# Tuning a minibinder against a Pseudomonas SleB domain protein

The target was a cell wall hydrolase SleB domain-containing protein from Pseudomonas.

Target sequence: MTATEKDRDILARTLWGEARGEGLAGQIAVAWTIRNRVEMDLHNDGKPDWWGEGYAGVCQKAWQFSCWNKNDPNFPFLSGAKPISAAQYAQAQQAALGVIDGKQPDPTGGATHYYATTMPKAPAWTARAKQTLKLGRHIFFKDVP

Starting binder sequence: SLLDEYEAAFDSDDPDAYDRLIELSDENFERLEDRGYIDEELRQEMGNYDPGSPEFRRLFRKYYRYLQ

In silico complex, binder last:
Amino acid sequence: MTATEKDRDILARTLWGEARGEGLAGQIAVAWTIRNRVEMDLHNDGKPDWWGEGYAGVCQKAWQFSCWNKNDPNFPFLSGAKPISAAQYAQAQQAALGVIDGKQPDPTGGATHYYATTMPKAPAWTARAKQTLKLGRHIFFKDVP
Amino acid sequence: SLLDEYEAAFDSDDPDAYDRLIELSDENFERLEDRGYIDEELRQEMGNYDPGSPEFRRLFRKYYRYLQ
């Protein structure tokens, strides 16, 4: 699937919401978890997985990225009701486009999941997954059951 | 009920059953969100499983009481 202008914008907004304090490298890592979901075919049927279709669909999928929850403090910025800082959007856009266009290699080793180290304890799902990267305040995993 | 619909789709051989499970997962999220139950802990516990998995089914049943 070819990324649209909407896909590029929604991914950049998601990176801002999920990783604006993590720097370019941290935003690239989060973007790759999203790209890995976009490209994965868990059921071998040639159809998008349950994570949604395309970058916008994956980013906005119910359950998946808290910054899109209606009660999240970031949601007014993601929805466009409030402006994102131009400098912060530009960095997020750089990460998003670098990953979408294949100009940034995957630092996460194929990860599809992460959690923030600010959580009081590791989520239960991590016990049956493989940690592939710790970067900034995020710990990344692949092979989540 | 939403739970009855989910259980029927989970047990169904209909070729569209899996897509139905995904739709019901999304609706379950929206209802929990509208009632203020979604926090990061619940999201990480439940949201990281395939809607067609036994793990998601168990958690759907577990948290359905918030929709009662």
């Amino acid at each position: 699937m070819t990324a649209t202008e909407k896909d590029r914008d929604i991914l950049a907004r998601t990176l801002w919401g999920e990783a604006r304090g993590e720097g370019l490298a941290g935003q690239i890592a989060v973007a790759w978890t999203i790209r890995n979901r976009v490209e994965m075919d868990l059921h071998n049927d040639g159809k998008p997985d349950w994570w949604g279709e395309g970058y916008a669909g994956v980013c906005q999928k119910a359950w998946q990225f808290s910054c899109w929850n209606k009660n999240d403090p970031n949601f007014p910025f993601l929805s466009g009701a409030k402006p994102i800082s131009a400098a912060q959007y530009a960095q997020a856009q750089q990460a998003a486009l670098g990953v979408i266009d294949g100009k940034q290699p995957d630092p996460t080793g194929g990860a599809t999941h992460y959690y923030a180290t600010t959580m009081p304890k590791a989520p239960a799902w991590t016990a049956r997954a493989k940690q592939t990267l710790k970067l900034g305040r995020h710990i990344f995993f692949k092979d989540v059951p | 009920s939403l739970l009855d619909e989910y259980e029927a789709a989970f047990d169904s051989d209909d070729p569209d059953a899996y897509d139905r499970l995904i739709e019901l997962s999304d609706e379950n999220f929206e209802r929990l969100e509208d009632r203020g139950y979604i926090d990061e802990e619940l999201r990480q516990e439940m949201g990281n499983y395939d809607p067609g998995s036994p793990e998601f089914r168990r958690l759907f049943r577990k948290y359905y009481r918030y929709l009662q």

Every structure and binding effect described here was predicted by computation, not measured.

## 1. E33Q

Looking at E33Q, the predicted binding verdict was favorable. Like the glutamate before it, Q33 in the binder's second helix lay against target K70 and hydrogen-bonded to its backbone. Nearby, binder E30 gained a salt bridge to K70. The neutral amide may have left that lysine freer to pair elsewhere, though the contacts did not settle the cause. This mutant became the current lead.

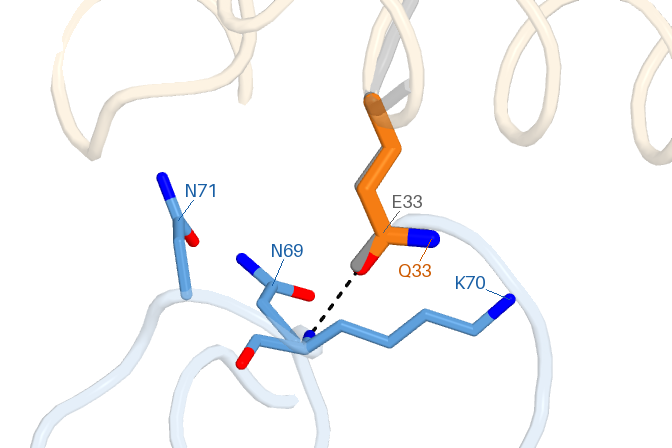
E33Q beside target N69, K70 and N71, with the old side chain in gray, the new one in orange and target residues in blue. In every panel, a dashed line is a polar contact in that particular model; only those that persist from model to model count as bonds in the text.

## 2. L32F, E41R and R43D

With L32F, E41R and R43D, the modelled complex seemed far more loosely bound. Binder position 32 still rested on target W63, and position 41 had no lasting contact either way.

The bigger change was in the third helix, where binder R43 had hydrogen-bonded to target S66 and the backbone of W63 and Q64. The short aspartate lost those bonds, though it touched W63 and bonded to target N69. Since aspartate cannot donate to backbone carbonyls as arginine can, R43D was the likeliest culprit, but it was not tested alone. The swaps were dropped.

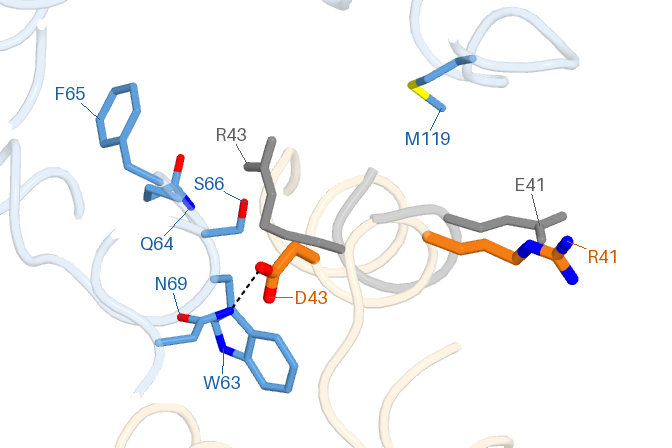
R43D and E41R, with target W63, Q64, F65, S66, N69 and M119.

## 3. F29H and D50P

The short version for F29H with D50P: much worse predicted binding. In the second helix, binder H29 kept the phenylalanine's contacts with target A62 and W63 and added hydrogen bonds to N69 and the W63 backbone. In the loop after the third helix, binder P50 still touched target W50 but lacked the aspartate's bond to target H43.

Binder Y18 also lost its bond to H43, and binder E40 and R43 lost theirs to target S66. These losses may have outweighed the gains, and the current lead stood.

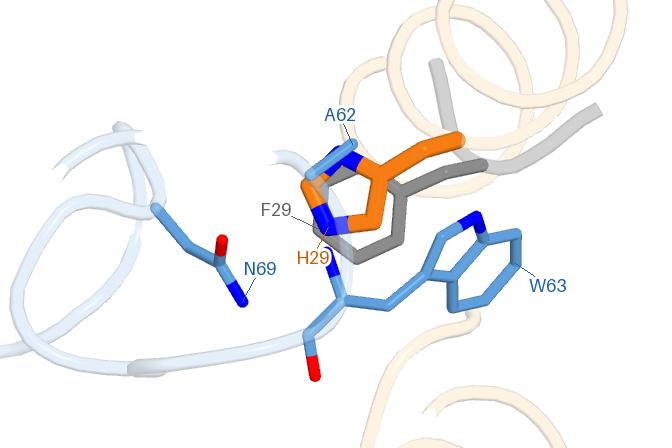
F29H beside target A62, W63 and N69.

## 4. F29H

The computed binding call for F29H alone was a loss. Binder H29 made the same new bonds, but those to target S66 vanished again, as did the one from binder N48 to target H113. A polar ring here seemed to trade some hydrogen bonds for others.

The milder setback suggested that D50P had added to the previous one, perhaps by constraining the loop. This mutant was also set aside.

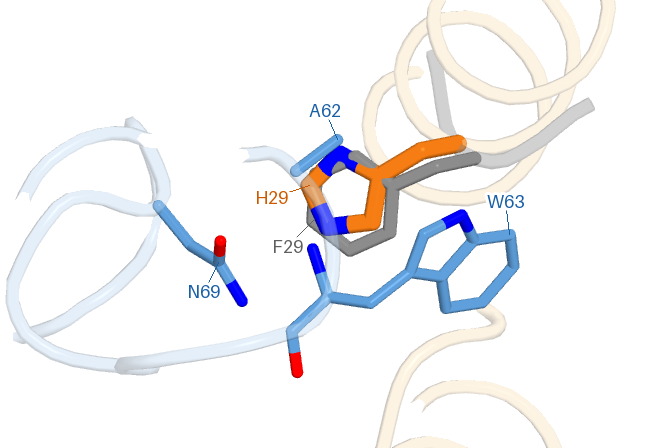
F29H on its own, with target A62, W63 and N69.

## 5. F29H, N48A and Y49H

Looking at F29H, N48A and Y49H together, the predicted verdict was favorable. Binder H29 behaved as before. At the end of the third helix, binder A48 stayed against target W125 and bonded to target H113 through its backbone, where asparagine had used its side chain. Binder H49 exchanged the tyrosine's contact with W125 for a bond to the backbone of target P145, and binder Q44 gained one to the backbone of target Y114.

Because F29H alone had hurt, the benefit apparently required one or both of the other swaps. Perhaps the smaller alanine let the helix end settle closer. All three entered the current lead.

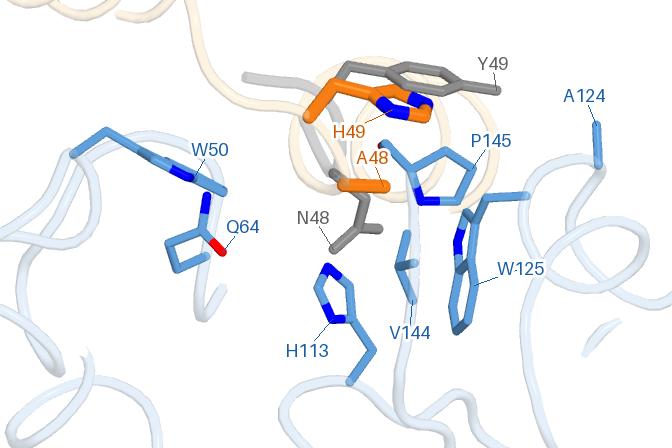
N48A and Y49H among target W50, Q64, H113, W125, V144 and P145.

## 6. D26E and P51S

With D26E and P51S, the predicted complex seemed much more loosely bound. Binder E26, in the second helix, kept the aspartate's charge and its contact with target A62, yet lost the salt bridge to target K61. In the loop, binder S51 gave up proline's contact with target W50 and only grazed K61.

Binder E30 and Q33 also lost bonds to target K70. Either the longer acid or the more flexible loop could have disturbed the fit, and neither swap was kept.

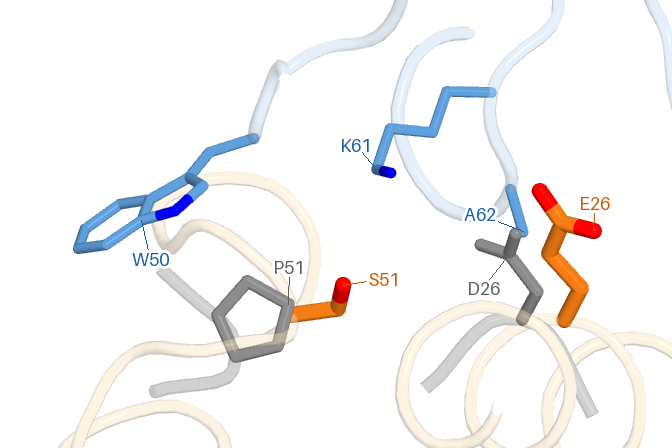
D26E and P51S near target W50, K61 and A62.

## 7. R43F, H49W and P51E

The short version for R43F, H49W and P51E: binding was predicted to be far worse. Binder F43 lay along target W63 through S66 but could not make arginine's backbone hydrogen bonds. Binder W49 traded its bond to target P145 for packing against W125, V144 and P145. Binder E51 left target W50 and paired with K61, while binder D26 lost its own bridge to that lysine.

The added aromatic contact apparently did not repay these losses, so the current lead was unchanged.

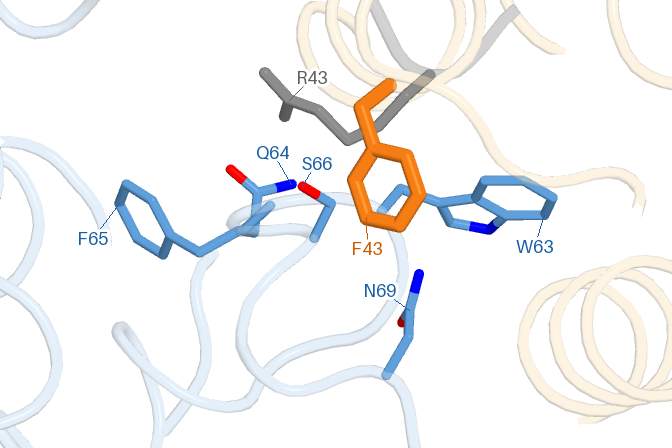
R43F beside target W63, Q64, F65, S66 and N69.

## 8. L42D, A48I and D50E

The modelled binding call for L42D, A48I and D50E was a large loss. In the third helix, binder D42 gave up leucine's contact with target W63. Binder I48 reached target W125 and V144 but lost the backbone bond to H113, while binder E50 still touched target W50.

Binder Q44 lost its bonds involving the backbone at target Y114 and W125, and new salt bridges to target K121 and R128 did not rescue the mutant. The branched isoleucine may have displaced the helix, or the lost leucine may have mattered more. The swaps were discarded.

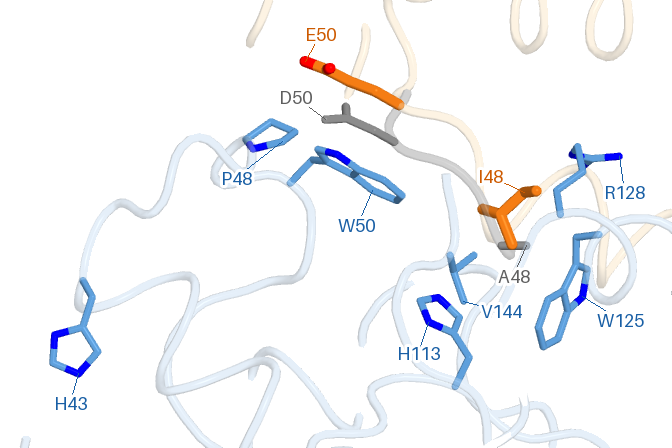
A48I and D50E, with target H43, W50, H113, W125, R128 and V144.

## 9. I22D and N28L

Looking at I22D and N28L, both in the second helix, the computed verdict was favorable. Binder I22 had leaned on target W50, whereas D22 formed a salt bridge with target K61, taking over from binder D26. Binder L28 packed against target W63, which asparagine had only brushed, and binder F56 also came into contact with that ring.

An acid near a lysine and a nonpolar group near a tryptophan were both plausible improvements, though this mutant could not separate them. It became the current lead.

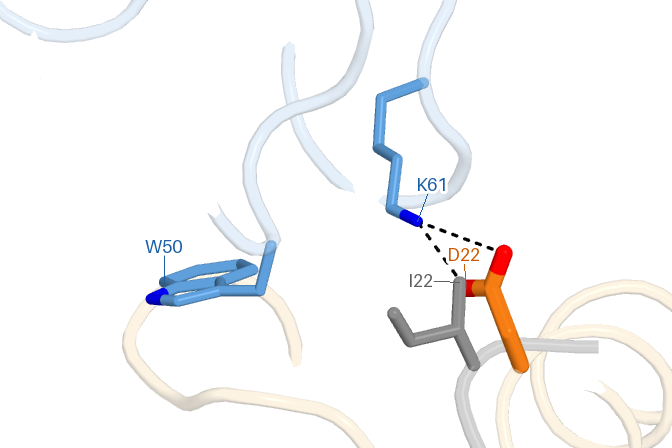
I22D beside target W50 and K61.

## 10. E40R

With E40R, the modelled complex seemed about as tightly bound as before. Binder R40, in the third helix, kept the glutamate's contact with target M119 and added hydrogen bonds to the side chain and backbone of target T118. Such bonds may earn little when they merely replace bonds to water. The current lead kept E40.

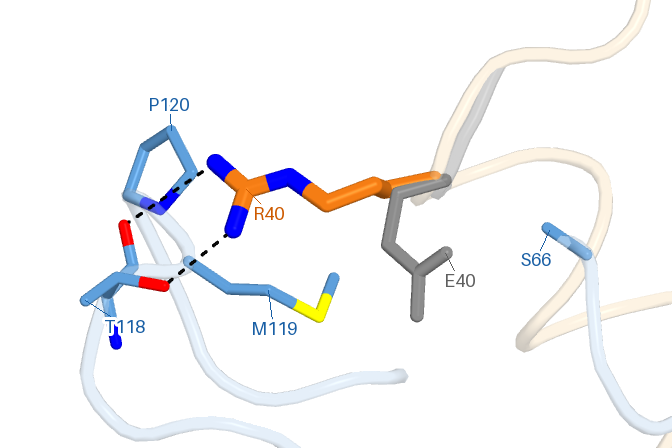
E40R near target S66, T118, M119 and P120.

## 11. Q33R and H49Y

The short version for Q33R with H49Y: little predicted change in binding. Binder R33 stayed against target N69 and kept its backbone bond to N71, but lost glutamine's contacts with K70. The bridge from binder E30 to K70 also disappeared.

Binder H49 by now only skimmed the target, and tyrosine did likewise. The lost K70 contacts seemed dispensable here, but neither swap was adopted.

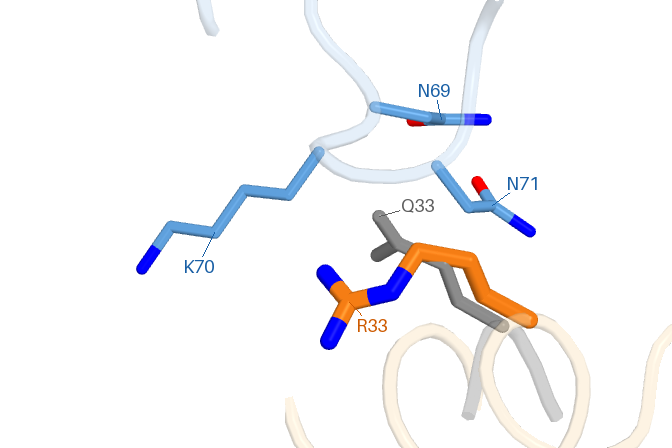
Q33R beside target N69, K70 and N71.

## 12. H49Y

The predicted binding call for H49Y alone was essentially no change. Either ring at binder position 49 made only glancing contact with target W50, W125 and P145. Since restoring the original tyrosine cost nothing evident, N48A looked the likelier contributor in mutant 5, although the background had since changed. H49 stayed.

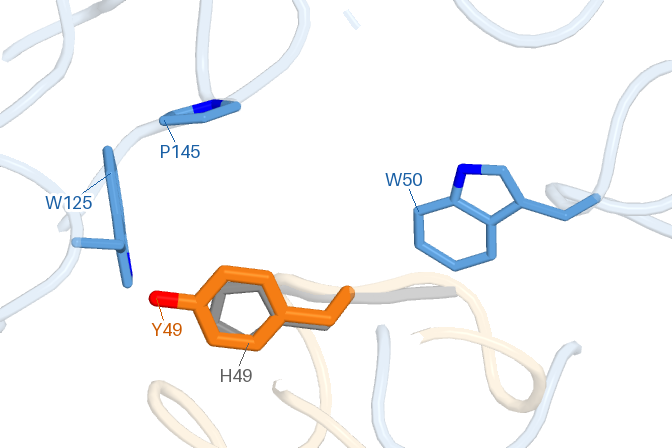
H49Y near target W50, W125 and P145.

## 13. H49L and P51V

Looking at H49L and P51V, the modelled verdict was unfavorable. Binder L49 only brushed target W50, and binder V51 lost proline's packing against that tryptophan. Binder A48 also lost its backbone bond to target H113, and binder F56 left target W63.

Valine is nonpolar too, so proline's shape and rigidity may have been what counted, though H49L could share the blame. The current lead was retained.

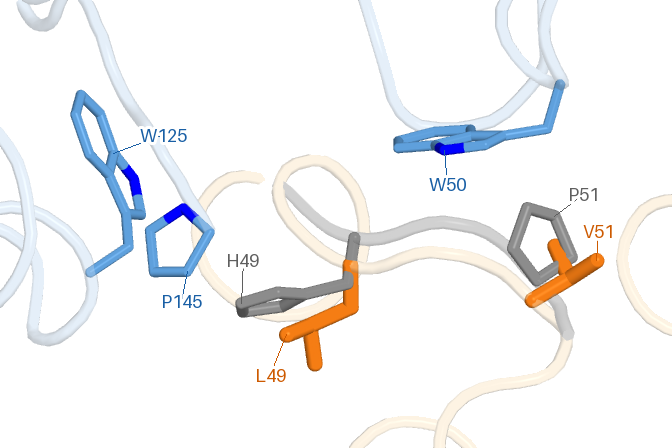
H49L and P51V, with target W50, W125 and P145.

## 14. E30D

With E30D, the predicted complex seemed roughly as tightly bound. The shorter acid in the binder's second helix no longer bridged to target K70. That bridge therefore appeared to be worth little by itself, which weakened it as an explanation for mutant 1. The current lead kept E30.

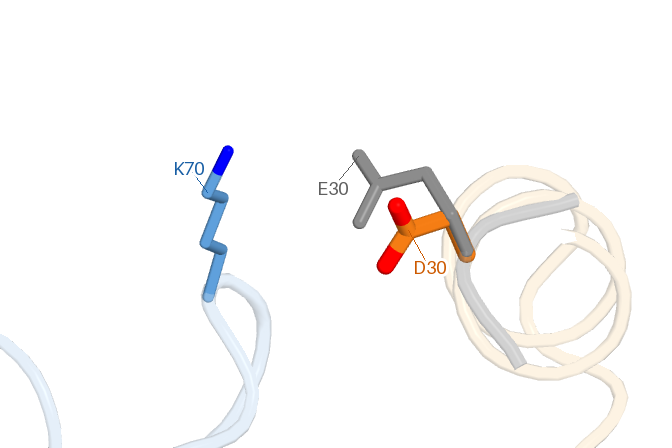
E30D near target K70.

## 15. D34W

The short version for D34W: worse predicted binding. Binder D34, a helical turn beyond E30, had also formed a salt bridge with target K70. Tryptophan found no stable contact, and the E30 bridge disappeared as well. Losing both acidic partners may have mattered more than losing one, although tryptophan's bulk could also have contributed. The swap was dropped.

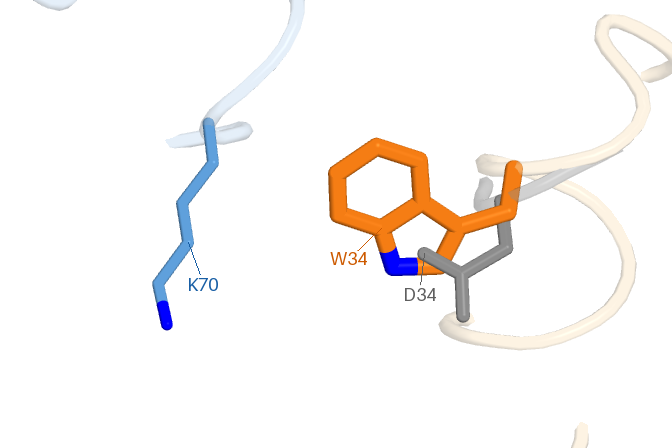
D34W near target K70.

## 16. E41P, D50N and P51L

The computed binding call for E41P, D50N and P51L was a loss. Binder position 41 remained marginal to the interface, though proline could have strained the third helix. Binder N50 kept the contact with target W50, but binder L51 only grazed it. As with earlier replacements of P51, packing on W50 suffered, although other swaps again clouded the cause. None was carried forward.

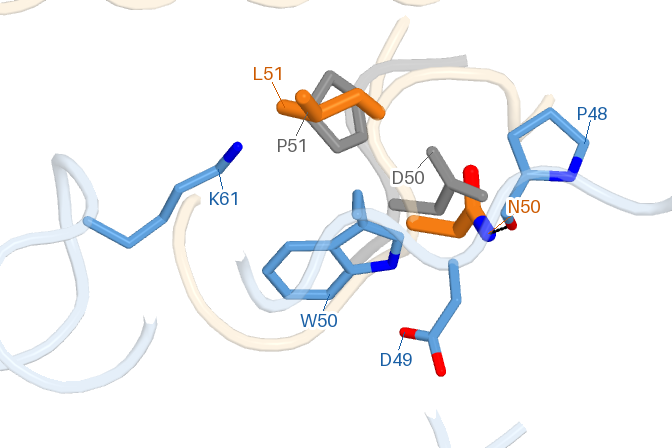
D50N and P51L, with target P48, D49, W50 and K61.

## 17. L28Q

Looking at L28Q, the predicted verdict was neutral. Binder Q28 packed against target W63 as leucine had, so a strictly nonpolar side chain seemed unnecessary. The gain in mutant 9 could thus have come from I22D, or from having more reach than asparagine at position 28. L28 remained.

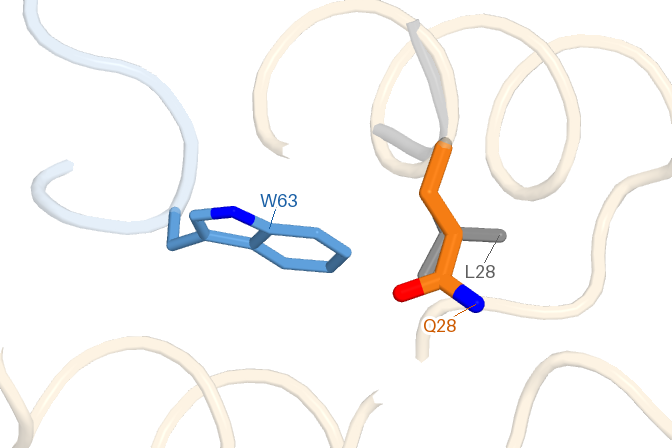
L28Q against target W63.

## 18. E40W and R43Y

With E40W and R43Y, the modelled complex seemed far more loosely bound. Binder W40 spread from target M119 onto P120 and K121. Binder Y43 covered target W63 through S66 and bonded to N69, but lost arginine's bonds to the W63 and Q64 backbone. Binder Q44 also lost its bond to target Y114.

Broader packing again seemed a poor substitute for arginine's hydrogen bonds, though E40W may have contributed. The current lead stood.

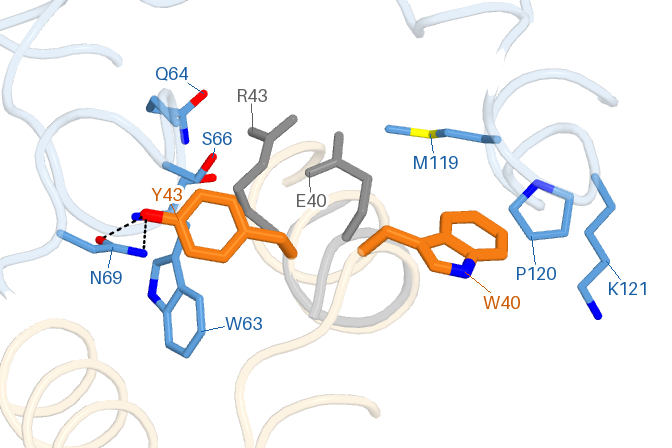
R43Y and E40W among target W63, Q64, S66, N69, M119, P120 and K121.

## The final design

The best design was mutant 9, carrying I22D, N28L, F29H, E33Q, N48A and Y49H. It was predicted to bind far better than the starting design, with a confidently modelled interface.

Final binder sequence: SLLDEYEAAFDSDDPDAYDRLDELSDELHERLQDRGYIDEELRQEMGAHDPGSPEFRRLFRKYYRYLQ

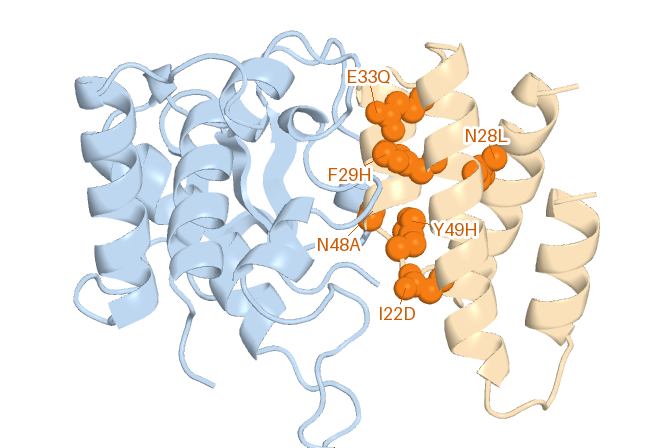
The final complex, with the target in pale blue, the binder in pale orange and side chains that differ from the start as orange spheres.

## What this target wants from a binder

The predictions favored a binder that surrounded target W63, using nonpolar L32, L42, M46 and F56, a ring at 29, leucine or glutamine at 28, and a hydrogen bond from S25. They also favored arginine at binder position 43, bonding to the backbone of target W63 and Q64. Every mutant that replaced it fared far worse, though each carried other swaps.

Near target H113, Y114 and W125, the models favored binder Q44 for hydrogen bonding and a small alanine at 48, with neighboring G47 bonding to target Q64. They preferred D50 and P51 in the binder loop against target W50, an aspartate at 22 or 26 paired with target K61, and an acid at 34 for target K70. Glutamine was preferred to glutamate at binder position 33, while positions 30, 40 and 49 tolerated some variation.

The predictions argued against trading backbone hydrogen bonds for bulky side chains, replacing binder P51, removing both acidic partners of target K70, or introducing F29H without its accompanying swaps.